# Substitutions in a minibinder against a viral fibronectin type-III domain-containing protein

Target sequence: MAITIPPAPEPLGFTDTTPTSLVYKFASNGNGGSKILEWQIGYGTHPSEPQKRIKSGGHSIVTGLKPATIYYFWARGRNAKGWGPWSGRIYRRTDAGARVKLGTVWKEAVPMVRYKGKWVVAEAWVKSGGKWKKAS

Starting binder, 74 residues: QKKKDVTLDLVNPDKPVKGKKANYEITYSKKKKRATVKLTFEDDGKKIERLFIFKAPEPPDDVELMFEILSPDN

This is the structural model for those sequences.
Amino acid sequence: MAITIPPAPEPLGFTDTTPTSLVYKFASNGNGGSKILEWQIGYGTHPSEPQKRIKSGGHSIVTGLKPATIYYFWARGRNAKGWGPWSGRIYRRTDAGARVKLGTVWKEAVPMVRYKGKWVVAEAWVKSGGKWKKAS
Amino acid sequence: QKKKDVTLDLVNPDKPVKGKKANYEITYSKKKKRATVKLTFEDDGKKIERLFIFKAPEPPDDVELMFEILSPDN
């Protein structure tokens, strides 16, 4: 029985998206006849190729993302024969984190705080029904 | 379209809220290296509260708030 490189995994989608993070999920489509030794996620803002690569366990929390920015994701597996091909591309825009009203028009906005001379991204929260909830 | 009532409704702030009575309080968690700014102001007679939370290796001295407005186009 011939061992082949693994088939491309199947992208499943995104969950738990915030302005700076998300969970990317994918599923195995098989192993090519040999145990998967490593899963890898490729991602970035370039639509045609990964800019960063990280180890994955089949779903991964990805952090350090810019708000309101489209990120493209791929996954692949490696067995004893080598790396398989990248999955199909899927993508998700991270949240902006807030909306502000300018005159009569609501616009998406990134909440920022001045800290040590630089603007840094902040997580905004609103109080609704007696409970604090993250703004979007 | 349900915004789940979590949309922040501050007016375009390139500076701290002006023209409305506003207060802010800063708290800091040394353990979490995290600062929290609580903004309190009145809008049409109602008290409005907002939190702004950010990673901070050291306690902040002063705080300015703004919103970076995003273009509606790609």

The site on this viral protein is mostly β-strand. The binder strand spanning residues 49–54 pairs through its backbone with target E123 and W125, while binder residues 64–70 pair with the target from R114 to E108. The binder loop between them rests against target Y115. All structures and binding effects here are calculated, with none measured.

Each mutant is compared with its parent, the best design up to that point.

## Mutant 1: E49K and E64R

Binder E49 forms a salt bridge with target K127 and touches W132. Binder E64 pairs with the backbone of target R114 and lies against W119. Predicted binding is essentially unchanged, and the parent stays.

K49 puts a like charge beside target K127, and R64 keeps only the backbone bond. That so little follows suggests neither acidic side chain is essential.

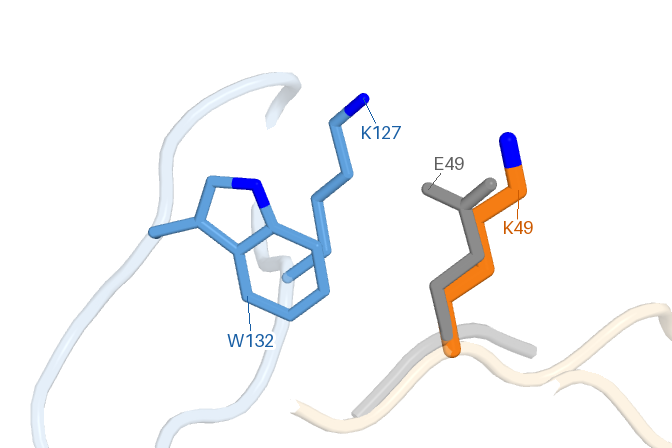
Binder E49K near target K127 and W132, with the old side chain gray, the new one orange and target residues blue. Each close-up shows one of several predicted models, with close polar atoms joined by dashes; a bond that most other predictions lack is treated as absent in the text.

## Mutant 2: E68Q and L70V

Binder E68 makes a backbone hydrogen bond with target V110. Binder L70 makes one with target E108 and touches A68, A96 and V110. Predicted affinity increases, and this mutant becomes the parent.

Both backbone bonds survive, and V70 trades target A96 and V110 for A109. A β-branched valine may steady the end of the strand, or removing a charge may help; their contributions cannot be separated.

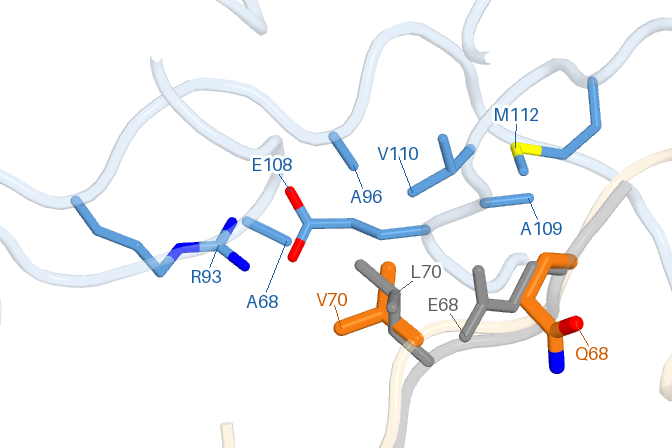
Binder L70V and E68Q with target A68, A96, E108, A109 and V110.

## Mutant 3: A56L and Q68D

Binder A56 sits against target Y115, and binder Q68 pairs with target V110. The mutant scores far below the parent and is dropped.

No reliable binding pose emerges, so there are no contacts to read. Leucine could crowd the loop, or aspartate, a poor strand former, could disturb the pairing. Charge alone seems an unlikely cause, since the starting binder has glutamate at 68.

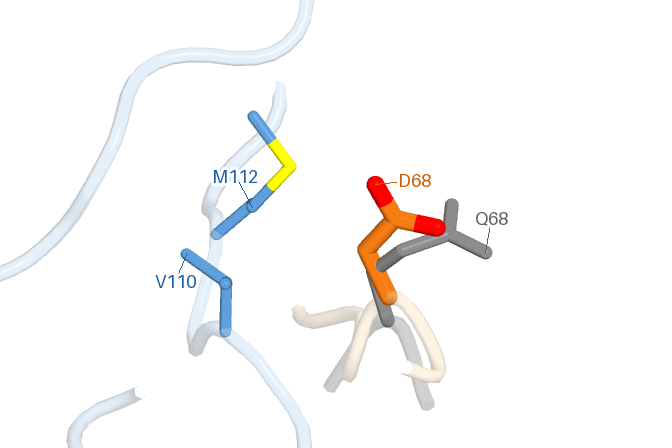
Binder Q68D with target V110 and M112.

## Mutant 4: F54I and V70R

Binder F54 lies among target V113, Y115, V120 and A122, while binder V70 touches target A68, E108 and A109. The modelled interaction gets weaker, so neither substitution is kept.

I54 reaches the same neighbours, though it may fill the space less well than a ring. R70 retains the backbone bond but exchanges side contacts with target E108 and A109 for V110, and binder L10 loses target V100. Either substitution could be responsible.

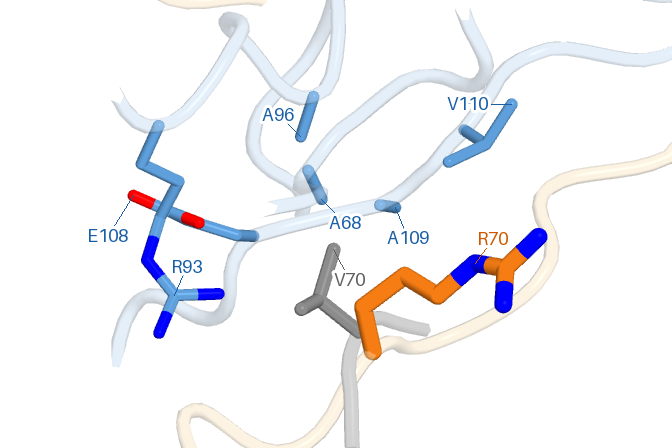
Binder V70R with target A68, E108, A109 and V110.

## Mutant 5: E58Q and E64D

Binder E58 hydrogen-bonds to target Y115 through its backbone, and binder E64 contacts target R114 and W119. The mutant scores about level with the parent, which is retained.

Both backbone bonds persist, as they need no particular side chain. D64 still touches target W119, and binder D61 gains a salt bridge with target K116 to no evident benefit.

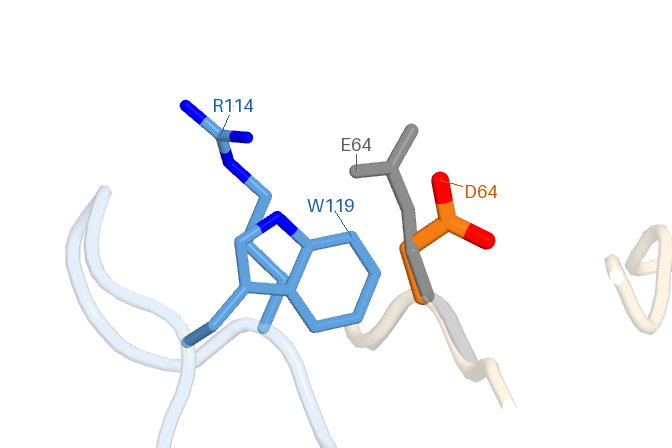
Binder E64D beside target R114 and W119.

## Mutant 6: L51W

Binder L51 pairs with the backbone of target W125 and nestles against W125 and W132. Predicted affinity holds steady, and leucine stays.

The tryptophan additionally reaches target V126 and K127. However, binder E49 loses its contacts with target K127 and W132, and binder F52 loses target A122, so gains and losses may cancel.

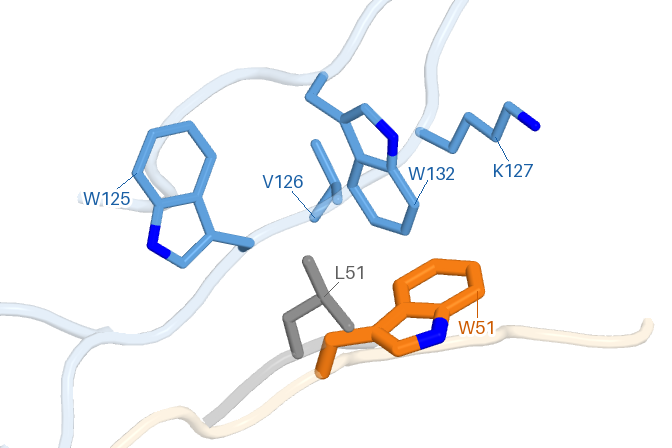
Binder L51W with target W125, V126, K127 and W132.

## Mutant 7: F52N and I69T

Binder F52 covers target P111, A122 and A124, and binder I69 touches target L102 and K107. Predicted binding is sharply reduced, and the pair is discarded.

The complex can no longer be modelled with confidence. Both substitutions put smaller, polar side chains against largely nonpolar surface, which plausibly explains the loss without showing which matters more.

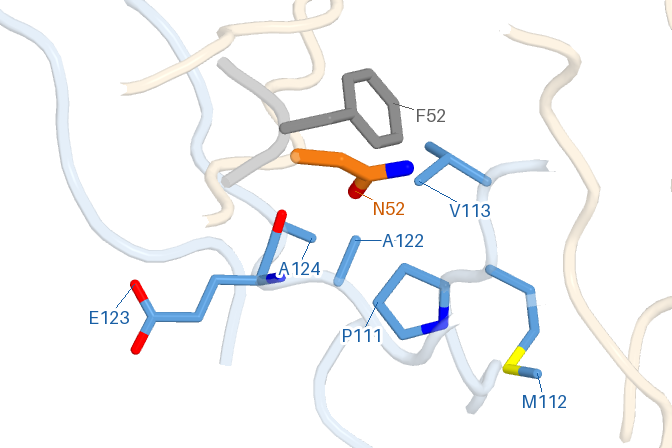
Binder F52N with target P111, A122 and A124.

## Mutant 8: R50W

Binder R50 touches only target V126. This mutant scores above the parent and replaces it.

W50 spreads across target A124, V126 and A135. Binder F52 also gains target V113, while binder I53 loses its side contact with target W125. With a single substitution the credit is clear, and the likely reason is that a broad ring covers these small hydrophobic residues better than a flexible, charged chain.

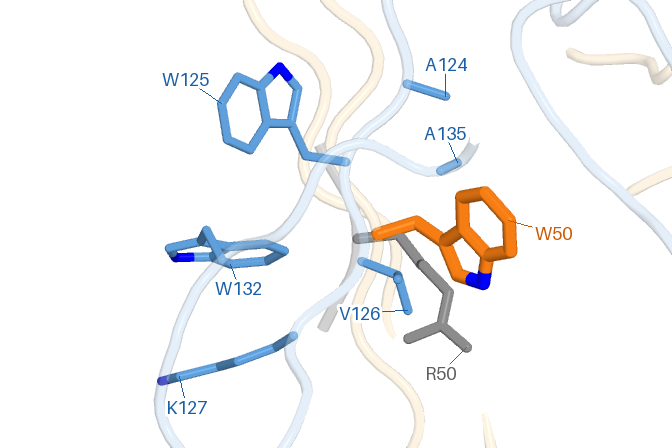
Binder R50W with target A124, V126 and A135.

## Mutant 9: I53Q

In this parent, binder I53 contributes just a backbone bond to target E123. The substitution is expected to hurt binding and is not carried forward.

Q53 keeps that bond and adds a hydrogen bond to target W125, so the contacts do not explain the decline. Perhaps isoleucine's preference for β-strands holds this segment in shape.

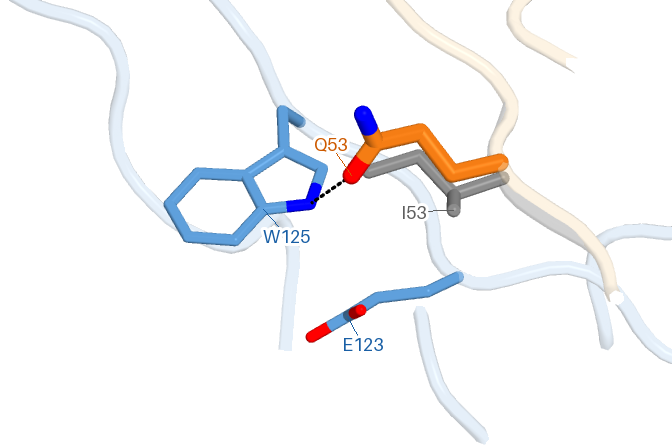
Binder I53Q beside target E123 and W125.

## Mutant 10: L10F and P72D

Binder L10 touches target V100, whereas binder P72 has no lasting contact with the target. Predicted binding is improved, giving a new parent.

F10 spans target V100 and L102, and D72 still makes no steady contact. Wider hydrophobic coverage by the ring is the simpler explanation, although an indirect effect of P72D remains possible.

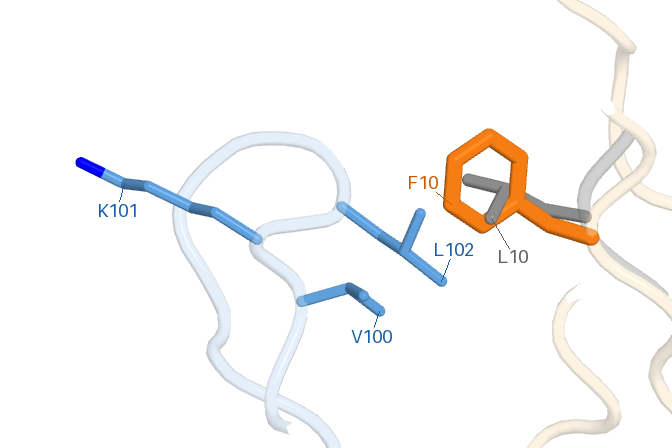
Binder L10F with target V100 and L102.

## Mutant 11: M66G and Q68K

Binder M66 and Q68 pair with the backbone of target M112 and V110, respectively. Both side chains touch target M112, and the methionine also reaches W119. The modelled interaction is about as strong as before, so the parent stands.

The side-chain contacts disappear, but both backbone bonds remain and binder V11 now touches target W119. Strand pairing appears to matter more here than these side chains.

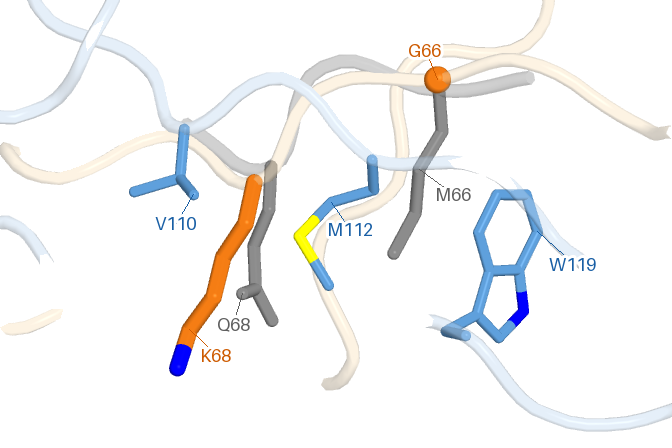
Binder M66G and Q68K with target V110, M112 and W119.

## Mutant 12: K2E, D9L and N12E

Binder K2, D9 and N12 all lack steady contact with the target. Together the substitutions are expected to help binding, and all three pass into the next parent.

L9 now meets target W119, E12 lies against target L102, and binder F52 gains target M112. E2 remains unengaged. Leucine suits an aromatic neighbour better than aspartate does, so the gain may come from this wider interface, though no substitution is tested alone.

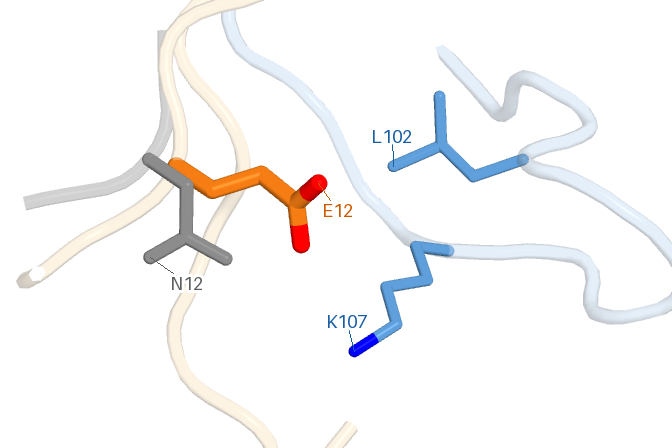
Binder N12E near target L102 and K107.

## Mutant 13: S29D, D43Q and E64D

Binder S29 and D43 make no persistent target contact. Binder E64 touches target W119 and, in this parent, forms a salt bridge with target R114. Predicted affinity hardly moves, and the parent is kept.

D64 loses that bridge but retains its other contacts, and D29 makes none. Q43 bonds to the backbone of target K101, binder D44 forms a salt bridge with that lysine, and binder W50 reaches target V100. These exchanges seem to bring little net gain.

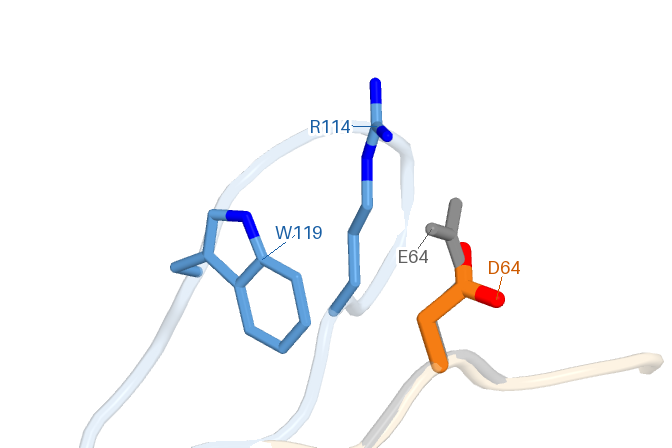
Binder E64D with target R114 and W119.

## Mutant 14: M66S, Q68F and I69G

Binder M66 and Q68 pair with the target strand and touch its M112, while binder I69 rests against target L102 and K107. Predicted affinity decreases, and the mutant is set aside.

S66 and F68 keep their backbone bonds, and both touch target W119. G69, however, only grazes target E108. Binder V70 loses its backbone bond to that residue, and binder F52 loses target M112. Since mutant 11 tolerates changes at 66 and 68, I69G is the leading suspect, removing a hydrophobic contact and perhaps fraying the strand.

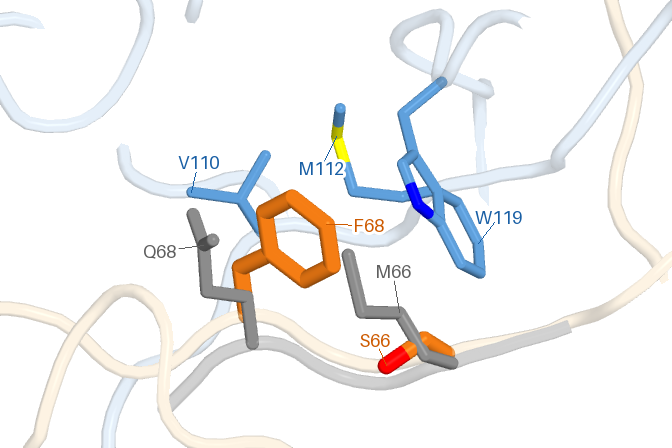
Binder M66S and Q68F with target V110, M112 and W119.

## Mutant 15: P57Y, P60Y and E64W

Binder P57 and P60 both lean on target Y115, and binder E64 contacts target R114 and W119. The mutant scores below the parent and goes no further.

Both tyrosines still engage target Y115, Y57 through a backbone hydrogen bond. W64 keeps its neighbours but has no salt bridge, while binder E12 loses target L102 and binder V63 loses target V113. Position 64 tolerates other changes, so the loss of loop-stiffening prolines is a plausible, unproven cause.

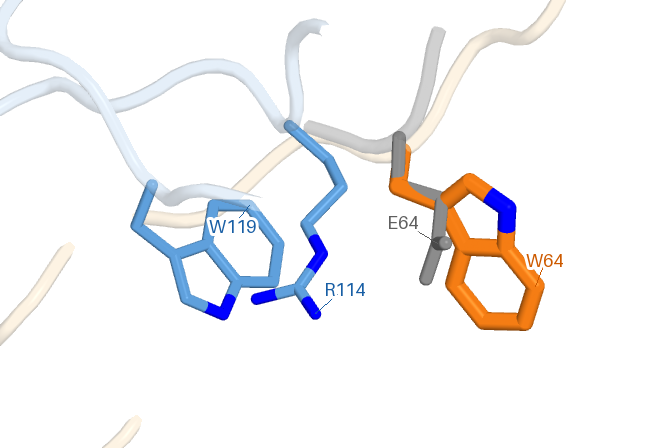
Binder E64W with target R114 and W119.

## Mutant 16: K38E and L65V

Binder K38 just brushes target W132, and binder L65 sits against target V113. Predicted binding is much the same, leaving the parent in place.

E38 makes fuller contact with target W132, while the shorter V65 only skims target M112, V113 and W119. The effects may be small or may offset each other.

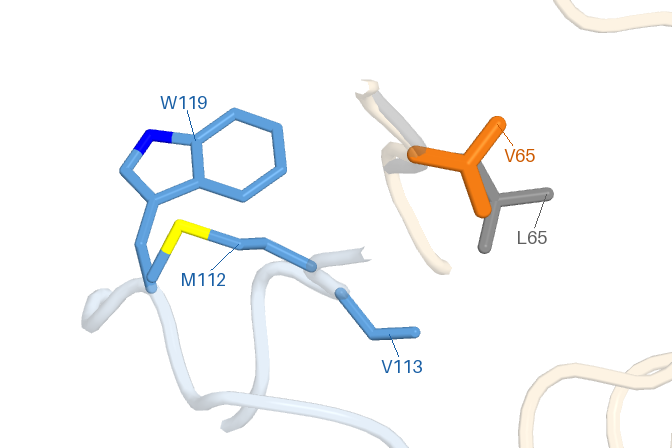
Binder L65V with target M112, V113 and W119.

## The resulting design

The best design is mutant 12, which carries K2E, D9L, L10F, N12E, R50W, E68Q, L70V and P72D. Its predicted binding is far stronger than that of the starting binder, and its interface is modelled with confidence.

Final sequence: QEKKDVTLLFVEPDKPVKGKKANYEITYSKKKKRATVKLTFEDDGKKIEWLFIFKAPEPPDDVELMFQIVSDDN

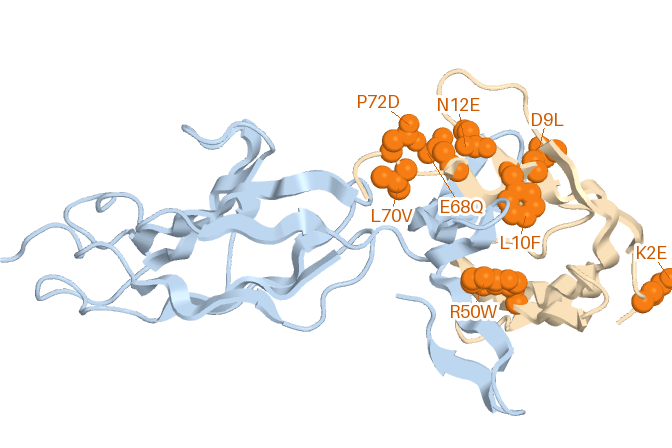
The final complex, with the target pale blue, the binder pale orange and side chains that differ from the start as orange spheres.

## What this target wants

The predictions favor two binder strands paired with the target backbone, one along target E108–R114 and the other along E123–K127, with hydrophobic side chains covering the adjoining surface.

Aromatic rings suit binder position 50 over target A124, V126 and A135, position 52 over P111 and A122, and position 54 beside V113 and Y115. The evidence is most direct for W50. Binder F67 lies against target A98, V100, A109 and P111, but is never varied. The favored design also has F10 and I69 against target L102, L9 against target W119, and a compact valine at 70.

Binder positions 49, 51, 58, 64, 65 and 66 accept some variation, and extra peripheral salt bridges bring no clear predicted gain. The models argue against glutamine at 53. From combined substitutions, and so less firmly, they also discourage small or polar residues at 52 and 69, replacing the prolines at 57 and 60, and the pairs A56L with Q68D and F54I with V70R.